Designing a nanobody against an aminopeptidase P family N-terminal domain

A tryptophan, the only one in the target sequence, sits in a loop beside the helical surface that makes up much of this site. The target is an aminopeptidase P family N-terminal domain-containing protein from Hyphomicrobiales, possibly just one domain of it, and the binder is a nanobody. Every structure here, and every gain, loss or neutral result, is computed rather than measured.

Target sequence: MTQPPPFPPPFPVDEYCSRLAALRIIMAERQINLLIVDQFEHMVYFSGYRSTAATYQALLIPLDQQPVAVIRALDAPIFAEKSWFADHVAYADNENPIKVVTETIKARGF

Starting nanobody: QVQLQESGGGLVQAGGSLRLSCAASGSTISGMPVGWYRQAPGKQRELVAHSNKSGDTLYADSVKGRFTISRDNAKNTVYLQMNSLKPEDTAVYYCNADLQGSKYKLSSYWGQGTQVTVSS

Predicted complex (target, then binder):
């Protein structure tokens, strides 16, 4: 029995920076100041981090500031390993992740 | 600490050209993604041109074909050549460079901006 193939390695950081730039061009055209990315495949595309958690996680992508992720604390080490950007807010299992998102938006000035 | 200083802005008539420069100090730009943003009065700052570390470029549709981002690594300088200028291009233009010092930290550096005014 073969093991399933490993999760594909992330692309070079330069590729993710280009994906972010392309996204920001579209965001500006649509007058979107902040994009909240919370679908697993979209999170992989923009960060390199594939979430397998059942709990809510998201990337917060502002038009002209560094992205930040809202990540379950138990998954934060995997996020840090797989994502090209490091900034994140980790939440404990007894916290409401939606509230953490809104507090992070306010604290970062998004 | 990286510092970015834009220059080359000014008043130009529609159809004219300007070349913006962004001189960097404190680190080299050769290893950084770089970009030009602009902010018109009452609007959000928006990306208009981007060059990744490998030299691939992206442009907003509103400037594609008219604006060209480039860099001169020997002079540690990023350029924006702006041709066929329109009144809609009137804005403060900012250069930006992203330095990734480690996997856990990305630092963005911004210039103070240079005004471009395109009269009709």
């Amino acid at each position: 029995m073969t093991q399933p193939p490993p999760f594909p390695p992330p692309f070079p950081v330069d590729e993710y920076c280009s994906r972010l730039a392309a996204l920001r061009i579209i965001m500006a055209e649509r007058q979107i100041n902040l994009l909240i990315v919370d679908q697993f495949e979209h999170m992989v595309y923009f960060s390199g981090y594939r979430s397998t958690a059942a709990t809510y996680q998201a990337l917060l992508i502002p038009l002209d500031q560094q992205p930040v992720a809202v990540i379950r604390a138990l998954d934060a080490p995997i996020f840090a390993e797989k994502s090209w950007f490091a900034d994140h807010v980790a939440y404990a299992d007894n916290e409401n992740p939606i509230k953490v998102v809104t507090e992070t938006i306010k604290a970062r000035g998004f | 600490q990286v510092q970015l200083q834009e220059s080359g802005g000014g008043l130009v008539q529609a159809g004219g050209s300007l070349r913006l420069s962004c001189a960097a100090s404190g680190s080299t730009i050769s290893g950084m993604p770089v970009g030009w943003y602009r902010q018109a009065p009452g609007k959000q700052r928006e990306l208009v041109a981007h060059s990744n570390k490998s030299g691939d470029t992206l442009y907003a549709d509103s400037v594609k074909g008219r604006f060209t981002i480039s860099r001169d690594n020997a002079k540690n300088t990023v350029y924006l050549q702006m041709n066929s200028l329109k009144p809609e291009d009137t804005a403060v233009y900012y250069c930006n460079a992203d330095l990734q010092g480690s996997k856990y930290k990305l630092s963005s550096y911004w210039g103070q901006g240079t005004q471009v005014t395109v009269s009709s």

Numbering runs sequentially along each chain and follows no antibody scheme. Changes are always in the binder, and each variant is compared with the parent sequence, the best design so far.

Q: In CDR2, N52 hydrogen-bonds to target D14 and S18, K53 lies against D14, and Y59 grazes target I25. What do N52T, K53M and Y59N do together?

A: The modelled interface deteriorates. M53 adds contact with target V13, but T52 bonds only to D14, and binder Q100 leaves V13. These losses may matter, though no single change can be blamed.

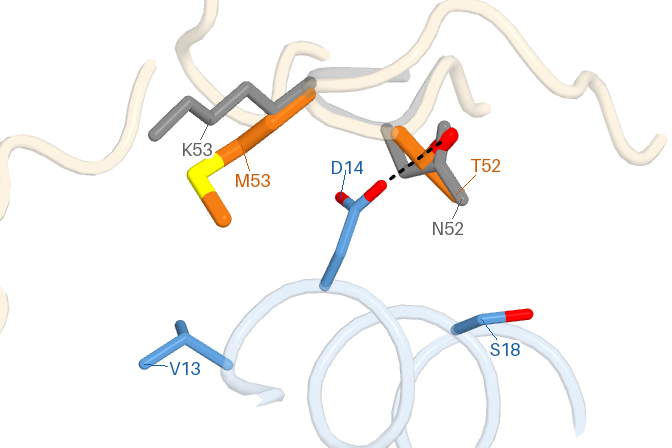
N52T and K53M near target V13, D14 and S18, with old side chains gray, new ones orange and target residues blue. Throughout, dashed lines are the polar contacts of just the one model drawn; the discussion ignores those that don't recur across predictions.

Q: H50 in CDR2 rests on target A21, N52 bonds to D14 and S18, and K103 in CDR3 brushes target E81, S83 and W84. How does a variant with H50Y, N52E and K103R fare?

A: It suffers a large predicted loss. The binder can no longer be placed reliably, so no contacts explain the result.

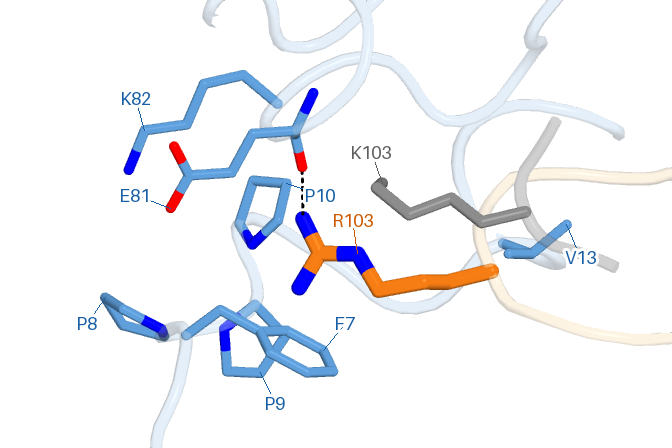
K103R with target F7 to P10, V13, E81 and K82.

Q: Q100 in CDR3 touches target V13. What follows from Q100M combined with N52I and K103D?

A: The modelled interface deteriorates sharply, with no dependable pose. Isoleucine cannot make the side-chain hydrogen bonds of N52, but that is only one possible cause.

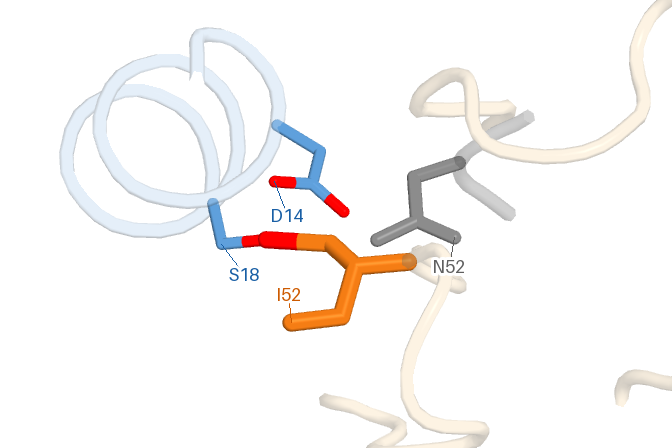
N52I beside target D14 and S18.

Q: L106 in CDR3 leans on target W84, and its backbone bonds to target Q66. What is the effect of L106V alone?

A: A predicted gain makes this the parent sequence. V106 keeps those contacts and adds target V13. Binder K105 now meets target A86 and bonds to the backbone of A80 and S83, while N52 and S54 lose hydrogen bonds to D14. The shorter, branched side chain may let CDR3 settle more closely.

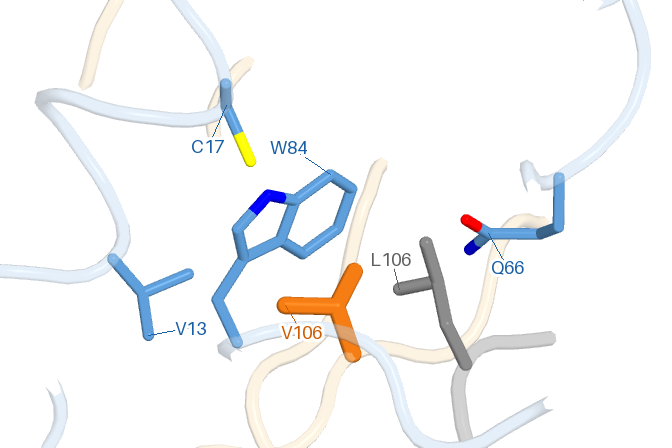
L106V among target V13, C17, Q66 and W84.

Q: N52 now touches target D14 and bonds to S18, Y59 grazes I25, and K103 meets target P6. What about N52D, Y59N and K103G?

A: The prediction holds level, and the parent sequence stays. D52 puts a negative charge near D14, and binder Q44 and V106 lose hydrogen bonds to target N33 and Q66. The contacts do not explain why this is tolerated.

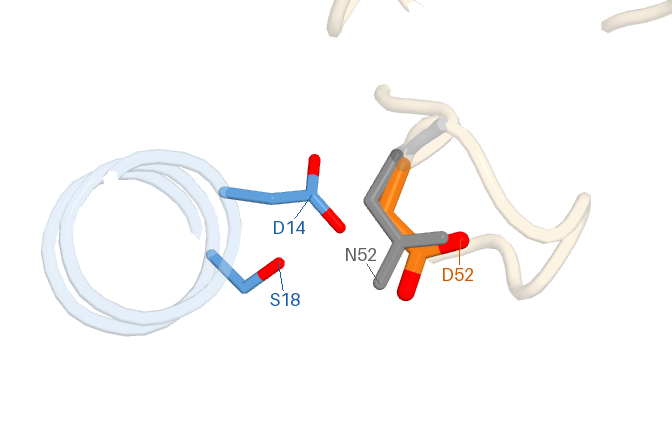
N52D near target D14 and S18.

Q: D98 in CDR3 makes only glancing contact with target C17. What happens with D98W?

A: The modelled interface improves, and W98 is carried forward. It packs against target C17, L20, Q66 and W84, and binder H50 also reaches C17, although Q44 loses its bond to N33. The broad indole ring probably covers a largely nonpolar patch that aspartate left open.

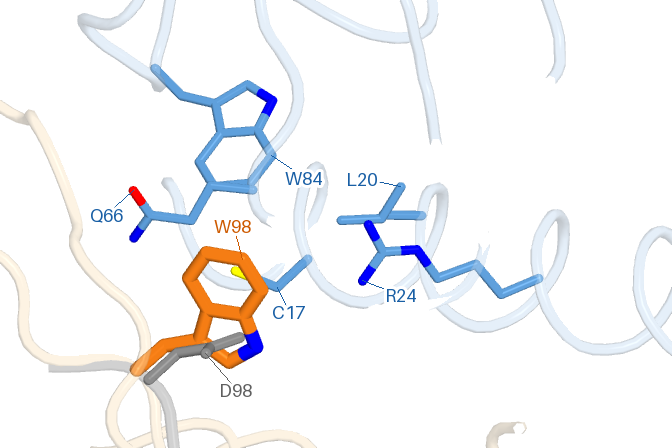
D98W with target C17, L20, R24, Q66 and W84.

Q: Y104 in CDR3 now lies against target P8 and P9. How does Y104G compare?

A: The prediction is essentially unchanged, so Y104 stays. Glycine makes no lasting target contact, which suggests that the ring contributes little against these prolines.

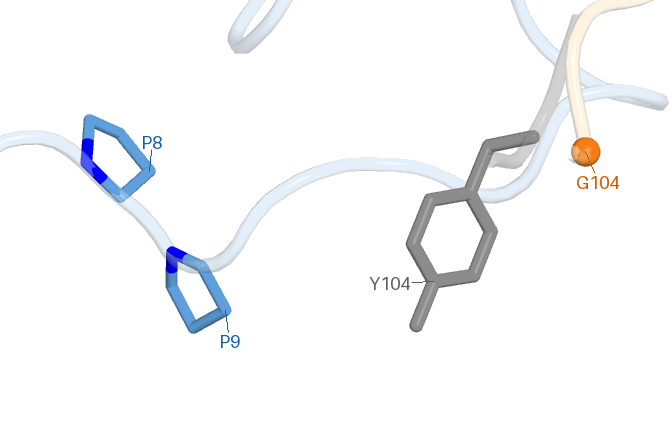
Y104G near target P8 and P9.

Q: N52 and K53 both touch target D14, and W98 covers the patch from C17 to W84. What comes of N52R, K53Y and W98E?

A: There is no clear predicted gain or loss, and the variant is set aside. R52 forms a salt bridge with target E15, Y53 adds V13, and binder S54 bonds to D14. E98 keeps C17 and hydrogen-bonds to Q66 but gives up L20 and W84. New polar contacts may offset the lost packing.

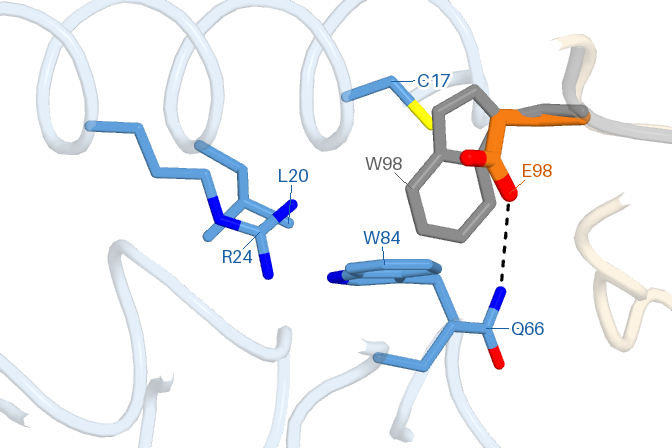
W98E with target C17, L20, R24, Q66 and W84.

Q: In CDR3, Y104 meets target P8 and P9, V106 meets V13 and W84, and S107 skims Q66. What do Y104F, V106I and S107Y bring?

A: The modelled interface is about as good as before, and none is kept. F104 has no steady partner, while Y107 reaches target A86. I106 preserves the packing of valine and its backbone bond, now with W84, so either beta-branched residue seems to fit.

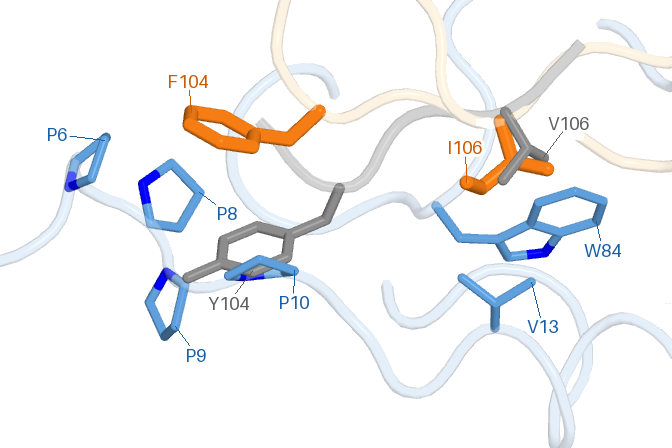
V106I and Y104F with target P6, P8 to P10, V13 and W84.

Q: H50 touches target C17 and A21, L58 in CDR2 covers A21 and A22, and K105 bonds to the backbone of A80 and S83. What results from H50V, L58Y and K105L?

A: The predicted loss is large, and no reliable pose emerges. Leucine cannot make the side-chain bonds of lysine, and the other changes reshape the surface facing A21. Any of them could be responsible.

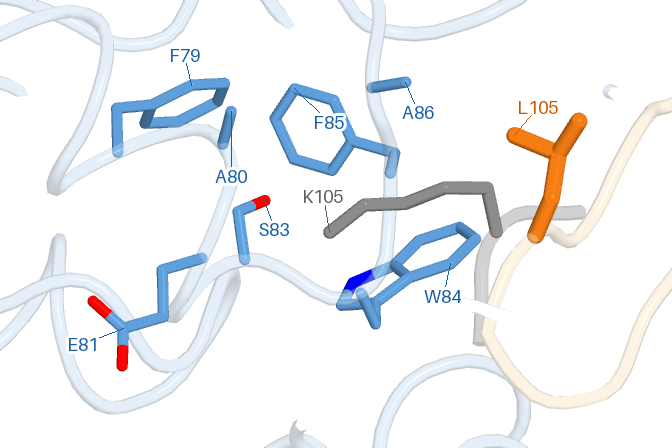
K105L beside target F79 to E81 and S83 to A86.

Q: K53 touches target D14, Q100 touches V13, and S107 skims Q66. Where do K53S, Q100E and S107E leave the design?

A: They leave it level in the prediction, and are dropped. S53 keeps the backbone bond to D14 and adds a side-chain bond, E100 loses steady contact, and E107 stays marginal. Position 53 apparently does not need a positive charge.

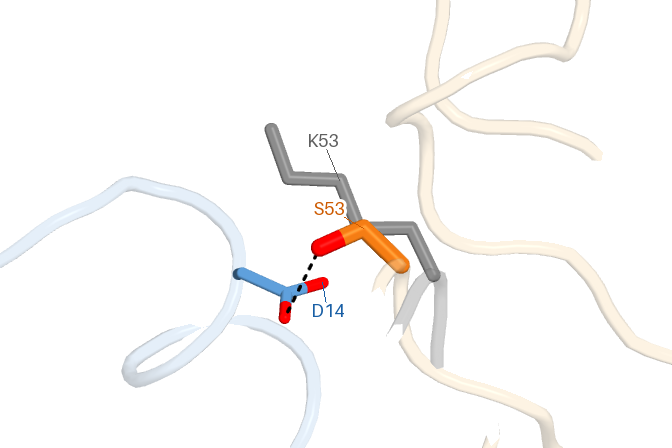
K53S next to target D14.

Q: S54 in CDR2 only brushes target D14, as S107 does Q66, while Y104 rests on P8 and P9. What is expected of S54T, Y104S and S107Q?

A: The predicted effect is neutral, so the parent sequence stands. T54 and Q107 remain peripheral, S104 has no steady contact, and binder S108 settles against Q66. The changed positions seem to bear little load.

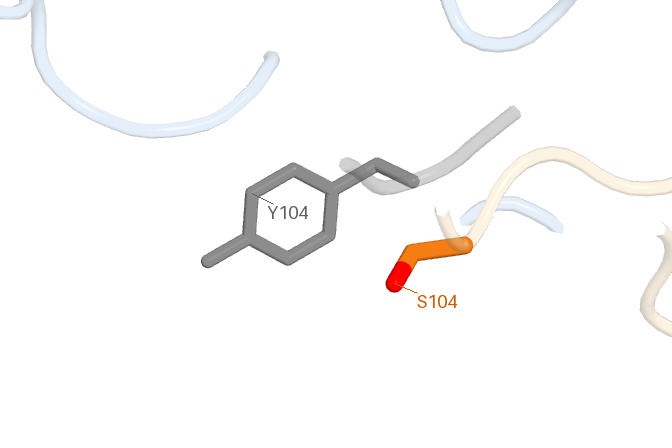
Y104S, with the old binder laid onto the new pose and no target residue close enough to draw.

Q: S108 in CDR3 lies just within reach of target Q66. What does S108Q do?

A: The modelled interface neither improves nor deteriorates, and S108 stays. Q108 hydrogen-bonds to target R24 and, through its backbone, to Q66. Such bonds may merely replace ones made with water.

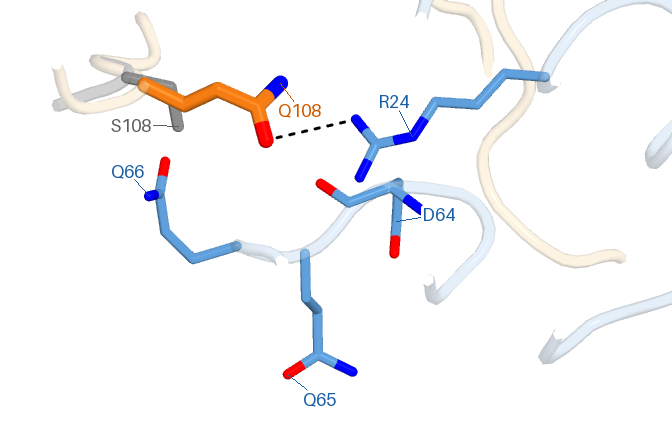
S108Q with target R24, D64, Q65 and Q66.

Q: Q100 rests on target V13. What is the outcome of Q100E by itself?

A: It makes no real predicted difference and is not adopted. E100 still touches V13, probably because the two side chains are so similar in shape.

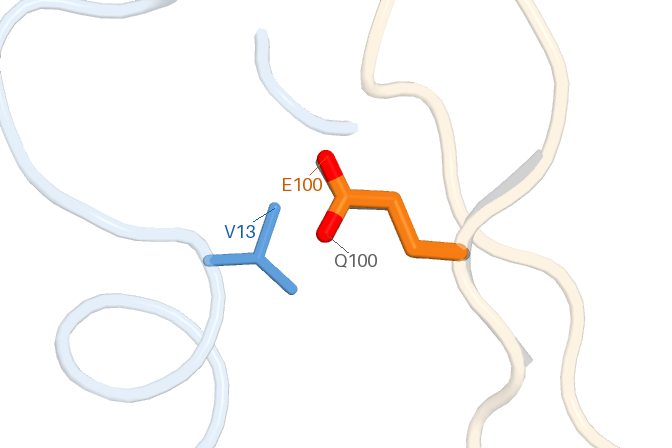
Q100E beside target V13.

Q: P33 in CDR1 sits against target C17. How does P33A perform?

A: The prediction stays about the same, and proline is retained. A33 also touches C17, so a small nonpolar side chain appears sufficient.

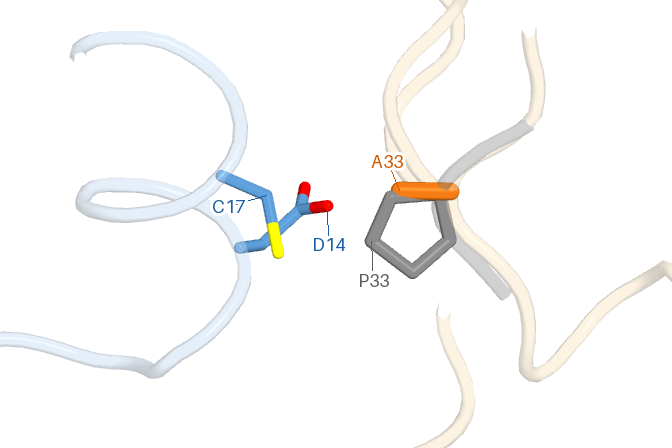
P33A near target D14 and C17.

Q: K53 touches target D14, Q100 touches V13, and K105 meets A86 while bonding to the backbone of A80 and S83. What do K53L, Q100E and K105R do together?

A: The modelled interface improves, and all three are kept. L53 and E100 preserve the old contacts, R105 retains A86 without the hydrogen bonds, and binder N52 leaves D14. The contacts do not explain the gain. Q100E was neutral alone, which points toward the other changes or the combination.

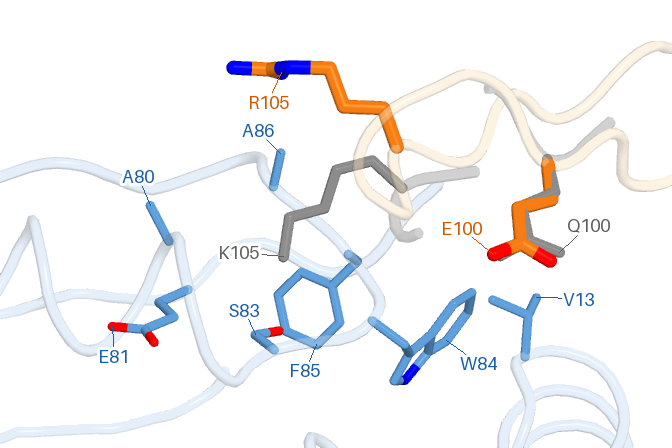
K105R and Q100E with target V13, A80, E81 and S83 to A86.

The best design carries K53L, D98W, Q100E, K105R and L106V. It shows a large predicted gain over the start, with a confidently modelled interface.

Final nanobody: QVQLQESGGGLVQAGGSLRLSCAASGSTISGMPVGWYRQAPGKQRELVAHSNLSGDTLYADSVKGRFTISRDNAKNTVYLQMNSLKPEDTAVYYCNAWLEGSKYRVSSYWGQGTQVTVSS

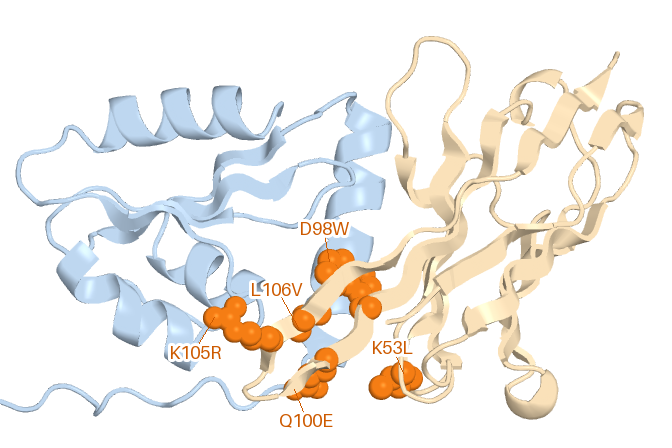
The whole final complex, with the target pale blue, the binder pale orange and side chains that differ from the start as orange spheres.

The predictions favor nonpolar packing around target W84: a large aromatic at binder position 98, reaching C17 and L20 as well, and a beta-branched residue at 106, against V13 and W84. These are the positions where single changes bring predicted gains. Along the target helix, the model has a small residue at 33 on C17, and H50, L47 and L58 around A21. Position 53 bonds to D14 through its backbone and accepts varied side chains, while a long basic residue at 105 lies on A86. Framework R45 pairs with target D64, flanked by Y37 and W110, though these are never varied.

The predictions give little reason to add bulk at 104 or polar contacts at 107 and 108. They argue for avoiding combined changes that replace H50, since both such variants lose a reliable pose, and for care at 52, where results are mixed. Neither position is tested alone.